Designing a minibinder against a DUF4372 domain-containing protein

The starting design is a 66-residue minibinder with three helices, set against a largely helical site on a DUF4372 domain-containing protein from Bacteroidota.

Target sequence, possibly one domain of the protein: MGLFRRDKNTNKPVIRQIIDLIPIHLLQRVIQTHQTDKYCHKYKTYDQLVALMFEQLFRCSTLEDISVGIGASKTFIRDLGLEQSPAKSTMSDGNRKRDYKVFESLYMNLLSYYSHLLKKHSYRKTIDEI

Starting binder: MTTKPEDSKEFVEDLIERLENGEIDEEEERRALEEIIEAFEKDPDYGPPVLLYFLLLLVRRYRRRR

A model of the two together, with the target as the first chain:
Amino acid sequence: MGLFRRDKNTNKPVIRQIIDLIPIHLLQRVIQTHQTDKYCHKYKTYDQLVALMFEQLFRCSTLEDISVGIGASKTFIRDLGLEQSPAKSTMSDGNRKRDYKVFESLYMNLLSYYSHLLKKHSYRKTIDEI
Amino acid sequence: MTTKPEDSKEFVEDLIERLENGEIDEEEERRALEEIIEAFEKDPDYGPPVLLYFLLLLVRRYRRRR
Repeated sequence: MGLFRRDKNTNKPVIRQIIDLIPIHLLQRVIQTHQTDKYCHKYKTYDQLVALMFEQLFRCSTLEDISVGIGASKTFIRDLGLEQSPAKSTMSDGNRKRDYKVFESLYMNLLSYYSHLLKKHSYRKTIDEI
Repeated sequence: MTTKPEDSKEFVEDLIERLENGEIDEEEERRALEEIIEAFEKDPDYGPPVLLYFLLLLVRRYRRRR
């Protein structure tokens, strides 16, 4: 389990290192285009992205697993760029209500942003066909 | 297990292609994610491919749920 370790040449957890590859201006533009933060006070699109990434990387079975895992320490919450660990009900509401097209748009924008670093062009087909 | 290419970066790109084509199941997706995270820990140049693979998984999961 290397996801909680500070490794290599950074003081950030691996999960935060990956999240930080998203340029903040690009994320903000995609969120504004899809208006997925417009009615949100606590559980914004960034927070949901972090929670979903945590779910995948830590193999969570339930939303409670996510909430407990992120909330294991205040240092980890801060390292993820969160103000608090999201509650189970908050995540459930977000999963039902937030327009997931924001994440599709984020993927396509990042694919374009990083295209010069990739050897293959196959990535484009999956999103276009969705 | 999967064929291990000598270029680990190409391994991640092959995973994305297979995921795109529906050629991997949920258990293989999870195992592959563990492998690509390990690759990133060894070589940060894998960052962009790893990010893209994760986001593609996220997108597919929510579309499939619908």

All structures and binding outcomes here come from computation, and none has been measured.

Binder helix 3 supplies most of the hydrophobic interface. Its Leu51, Leu52, Leu55 and Leu58 rest on a target surface that includes Ile18, Phe103, Tyr107 and Leu110, while its Tyr62 hydrogen-bonds to target Asn95. From helix 2, Phe40 covers target Val14, Gln17 and Ile18, and Glu34 pairs with target Arg59. Acidic residues of helix 1 gather around target Lys120. Each step makes a swap in the incumbent, the best design so far.

1. The R63M variant is predicted to be neither a better nor a worse binder than the incumbent. In helix 3, Arg63 touches target Tyr100 and Ile130 and forms a salt bridge with Glu104. Methionine keeps only the Tyr100 contact, and the binder shifts, suggesting that the bridge adds little on balance.

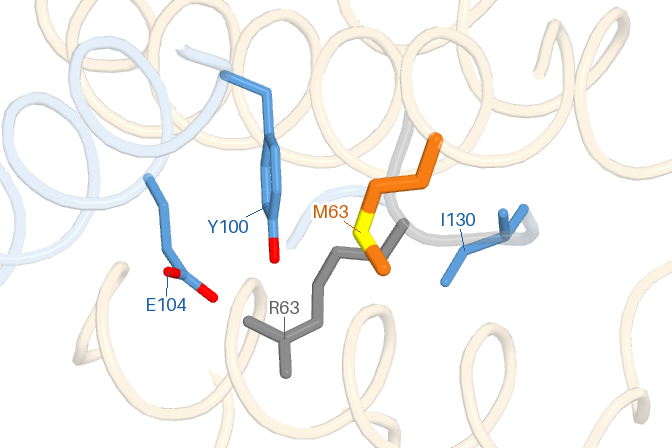
R63M beside target Tyr100, Glu104 and Ile130, with the old side chain gray, the new one orange and target residues blue. Only one of the repeated predictions is pictured each time, with dashes for its possible hydrogen bonds; the discussion ignores those that don't recur across predictions.

2. The D43N variant is modelled to engage the target about as strongly as the incumbent does. Neither the acid nor the amide makes a lasting target contact from this loop. Binder Glu13 loses its hydrogen bond to the backbone of target Lys120, apparently at little cost.

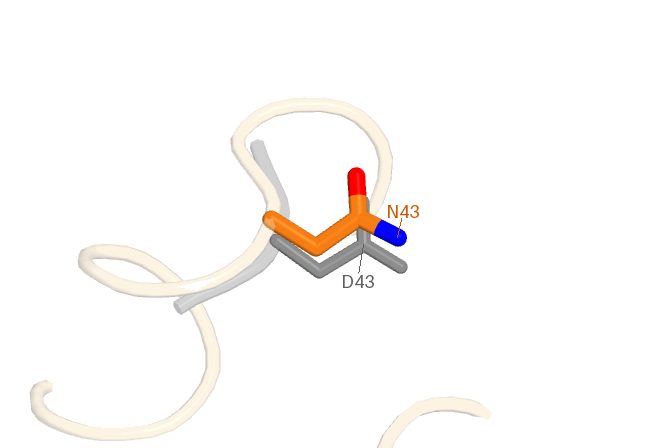
D43N, with no target residue near enough to draw.

3. The predicted binding outcome for I37L, against the incumbent, is a wash. Both isomers lean from helix 2 onto target Leu57, which seems to accept either hydrophobic shape.

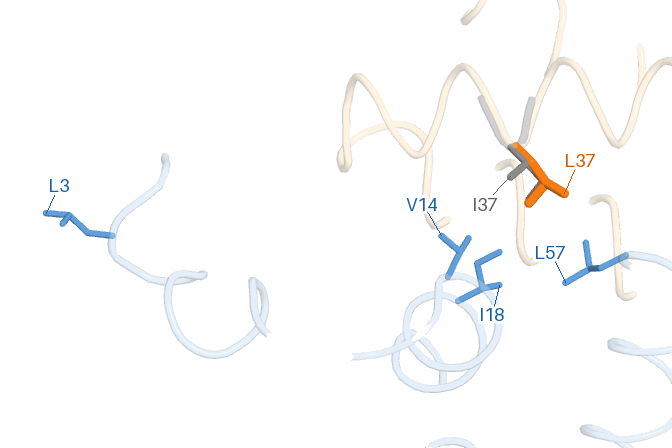
I37L with target Leu3, Val14, Ile18 and Leu57.

4. The computed outcome of V59T for engagement of the target is essentially no change. Threonine resembles valine in shape and keeps its contacts from helix 3 to target Phe103 and Glu104. Binder Arg61 gains a hydrogen bond to target Gln56, without evident benefit.

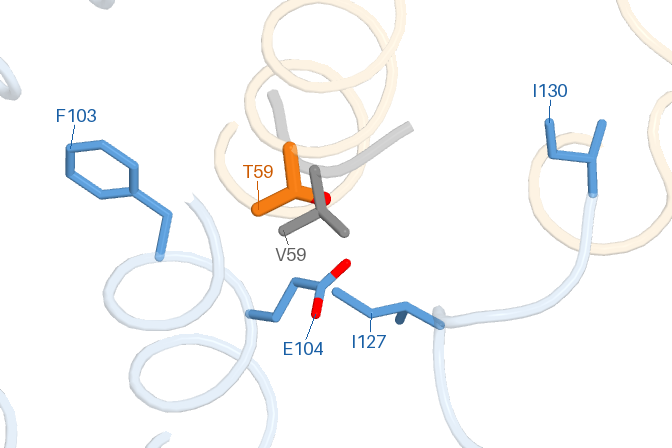
V59T with target Phe103, Glu104, Ile127 and Ile130.

5. In prediction, the P48H variant looks like a worse binder than the incumbent. Histidine meets target Tyr114 and Leu117, as proline does, but binder Asp14 loses its salt bridge to target Lys120. Compact, rigid proline may seat this early part of helix 3 better.

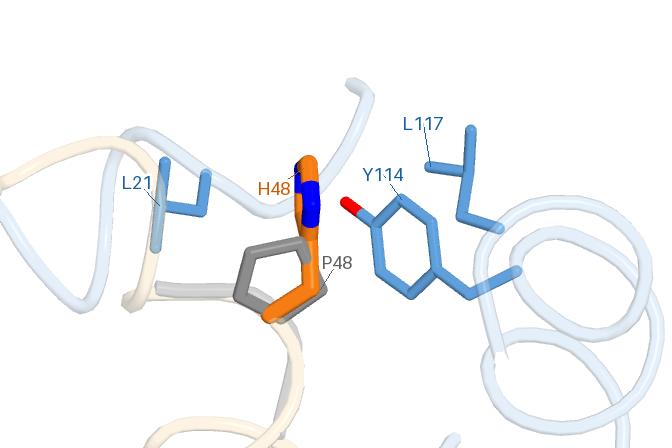
P48H with target Leu21, Tyr114 and Leu117.

6. The R63K variant is predicted to engage the target more strongly than the incumbent, and is carried forward. Lysine keeps target Tyr100 but gives up Ile130 and the Glu104 salt bridge. Methionine does the same with no gain, so a positive charge on a slimmer side chain may be what helps, though the contacts alone do not show why.

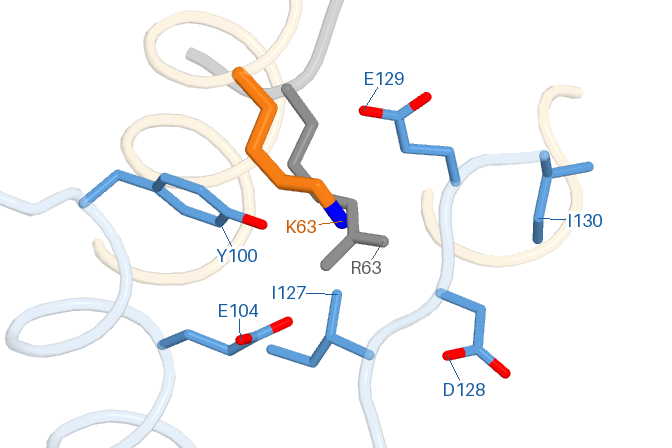
R63K with nearby target residues, including Tyr100, Glu104 and Ile130.

7. The modelled binding outcome for L57F, against the new incumbent, is a loss. Binder Leu57 in helix 3 only grazes target Gln56, whereas phenylalanine lies against it. More contact need not help, and a bulky ring may be a poor neighbour for this polar side chain.

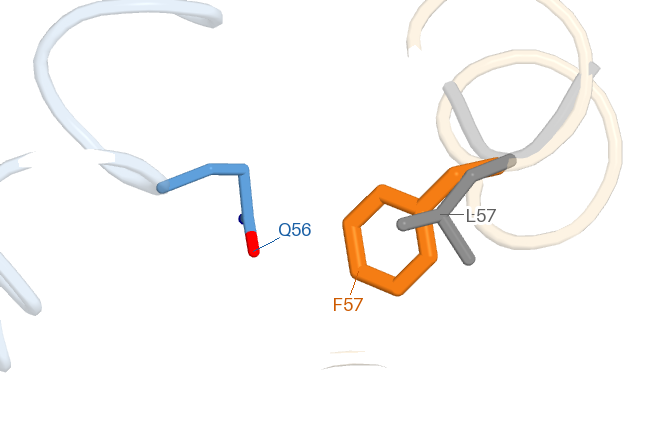
L57F beside target Gln56.

8. The expected outcome of R60F for engagement is a loss. Neither side chain holds a target contact from this helix 3 position, yet binder Glu13 and Asp14 lose their bonds to target Lys120. Any effect of trading a charge for a hydrophobic ring here is probably indirect.

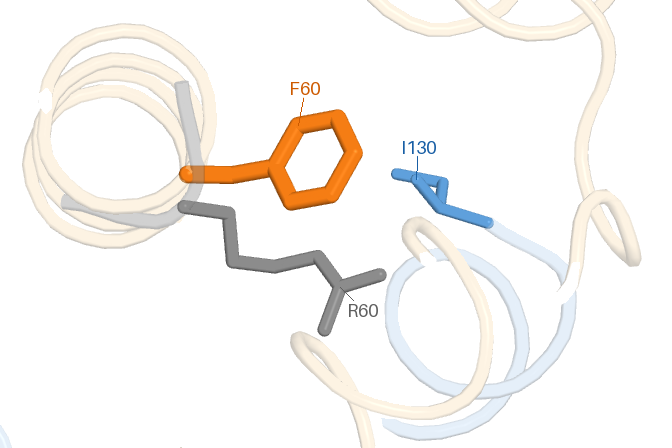
R60F near target Ile130.

9. The L52Y variant looks, by computation, like a far worse binder than the incumbent. Binder Leu52 in helix 3 nestles among target Tyr107, Leu110, Leu111 and Leu118. With tyrosine the binder cannot be placed reliably, so its contacts are unknown. A large ring with a polar tip plausibly fits this hydrophobic pocket badly.

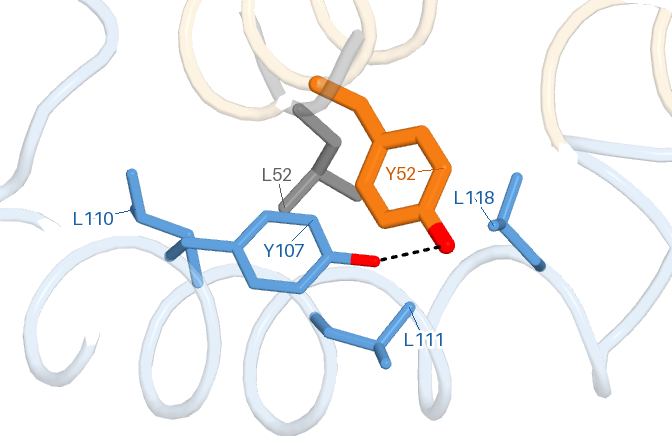
L52Y with target Tyr107, Leu110, Leu111 and Leu118.

10. The L52M variant is predicted to engage the target less strongly than the incumbent does. Methionine reaches the same pocket residues as leucine, so hydrophobicity alone seems insufficient. Branched leucine may fill the space more snugly than a flexible, unbranched chain.

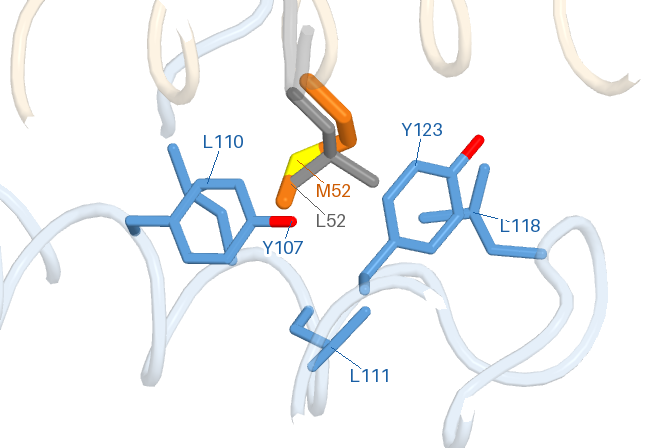
L52M with target Tyr107, Leu110, Leu111, Leu118 and Tyr123.

11. The computed binding outcome for E20D, relative to the incumbent, is a loss. Glu20 in helix 1 hydrogen-bonds to target Tyr107 and touches Tyr123. Aspartate holds neither contact, and the binder shifts. The charge is unchanged but the chain is a carbon shorter, which points to reach as the requirement.

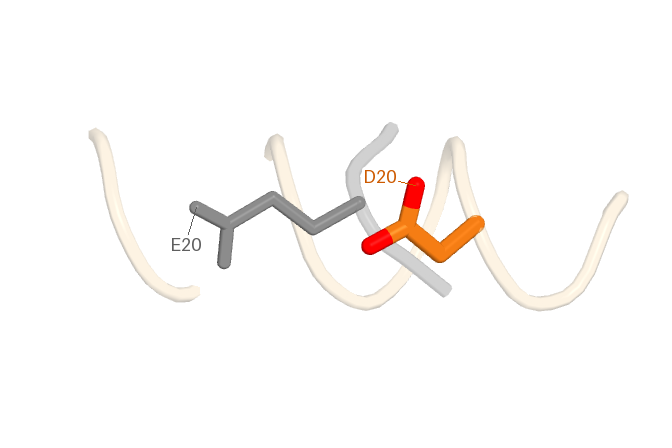
E20D, with the old binder overlaid on the new pose and no target residue near enough to draw.

12. The predicted outcome of F40I for engagement is a large loss. Phe40 spans target Val14, Gln17 and Ile18, while isoleucine reaches only Ile18. Elsewhere on helix 2, Leu33 parts from target Gln56, so the broad ring may help anchor the whole helix.

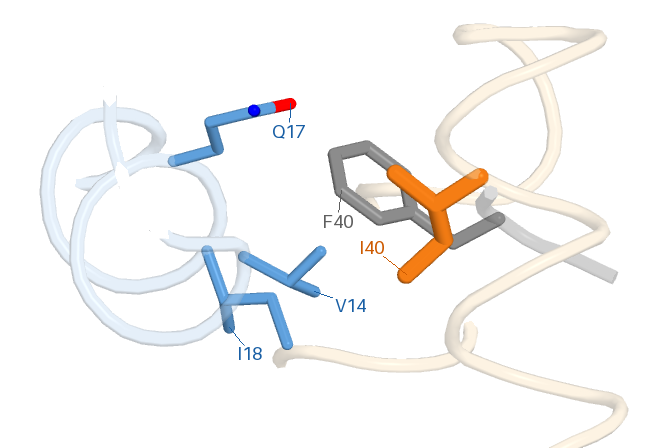
F40I with target Val14, Gln17 and Ile18.

13. The L52F variant, as modelled, looks like a much worse binder than the incumbent. Phenylalanine keeps leucine's partners and adds target Tyr114, but binder Glu13 and Asp14 lose their bonds to target Lys120. Since this ring lacks a hydroxyl, bulk or shape is the likelier problem for both aromatic swaps.

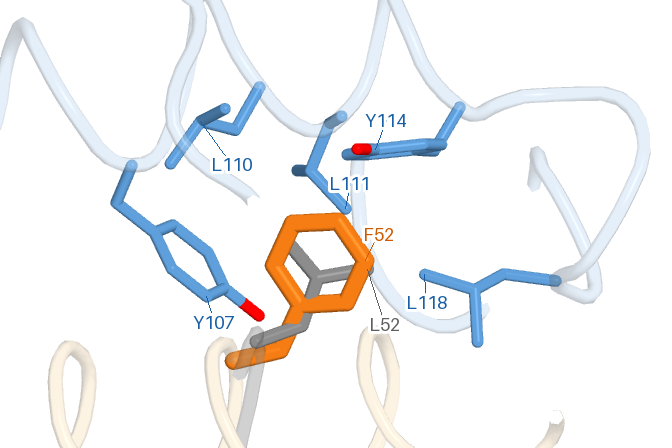
L52F with target Tyr107, Leu110, Leu111, Tyr114 and Leu118.

14. The N21S variant is expected to engage the target less strongly than the incumbent does. Asn21 in helix 1 just brushes target Arg124, and serine has no lasting contact. The binder shifts, again losing bonds to target Lys120, though so faint an original contact hardly explains why.

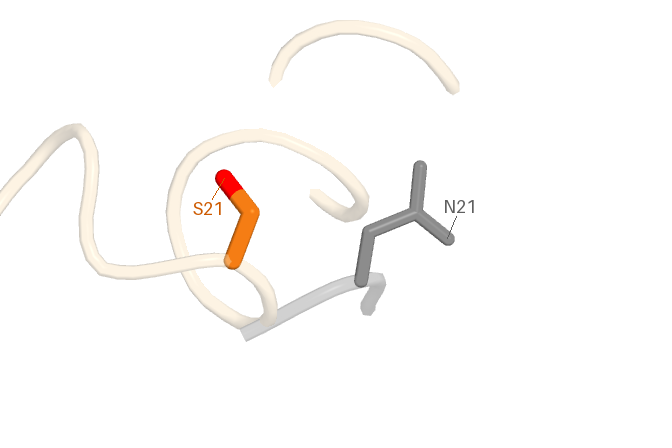
N21S, with the old binder overlaid on the new pose and no target residue within drawing range.

15. The predicted binding outcome for R66Q, against the incumbent, is a large gain, and the swap is carried forward. At the binder's C-terminus, arginine hydrogen-bonds to the backbone of target Arg96. Glutamine bonds instead to the backbone of target Asn95, Arg98 and Tyr100, and binder Tyr62 gains contact with Arg98. An amide both donates and accepts hydrogen bonds, which probably suits this stretch of backbone better than arginine's donor-only side chain.

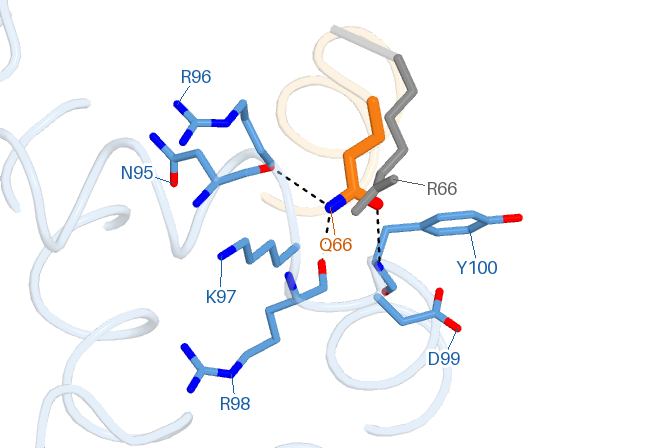
R66Q with the target segment from Asn95 to Tyr100.

16. The computed outcome of Y62F for engagement is a large loss against the new incumbent. Phenylalanine keeps most of the ring's contacts, including target Leu52, Tyr100 and Phe103. It loses the hydrogen bonds to target Gln48 and the backbone of Gly94 and Arg98. Only the hydroxyl is removed, so those bonds very likely matter.

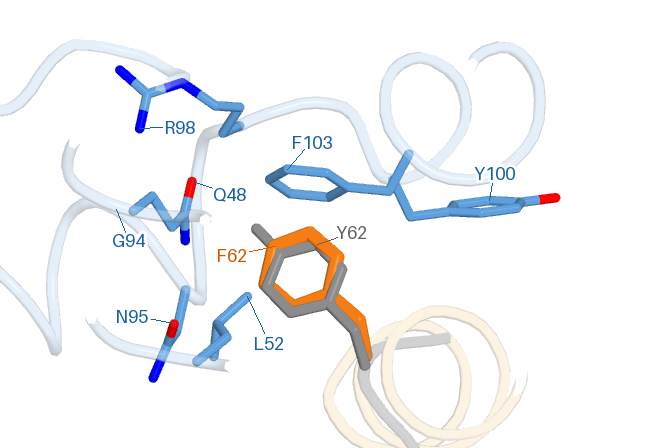
Y62F with target Gln48, Leu52, Gly94, Asn95, Arg98, Tyr100 and Phe103.

17. The I37Q variant looks like a worse binder than the incumbent in prediction. Ile37 now rests on target Val14, while glutamine meets target Leu57. New hydrogen bonds from the binder's backbone to target Gln56 do not compensate. Leucine also meets Leu57 and is tolerated in step 3, so polarity is the likely cost.

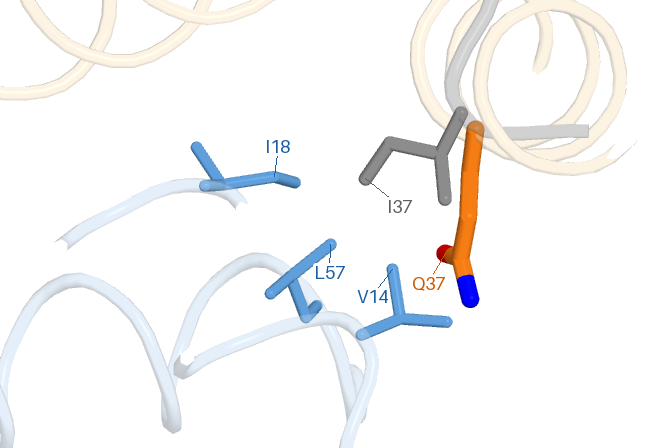
I37Q with target Val14, Ile18 and Leu57.

The best design overall is R63K/R66Q, with a confidently modelled interface and far better predicted binding than the start.

Final binder: MTTKPEDSKEFVEDLIERLENGEIDEEEERRALEEIIEAFEKDPDYGPPVLLYFLLLLVRRYKRRQ

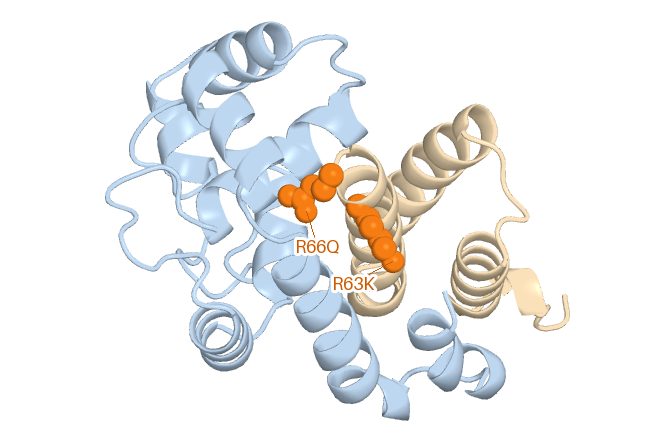
The final complex, with the target pale blue, the binder pale orange and the R63K/R66Q side chains as orange spheres.

For this target, the predictions favor a hydrophobic helix flanked by well-placed polar groups. On the binder, that means leucine at 52 for the pocket around target Leu110, a broad ring at 40, proline at 48 and an aliphatic side chain at 37. Near the C-terminus they favor tyrosine at 62 and glutamine at 66, both bonding to target backbone, with lysine at 63. In helix 1 they favor keeping the reach of Glu20, along with Asn21 and the acids near target Lys120. They disfavor aromatic rings or methionine at 52, phenylalanine at 57 or 60, glutamine at 37, and removal of the Phe40 ring or the Tyr62 hydroxyl.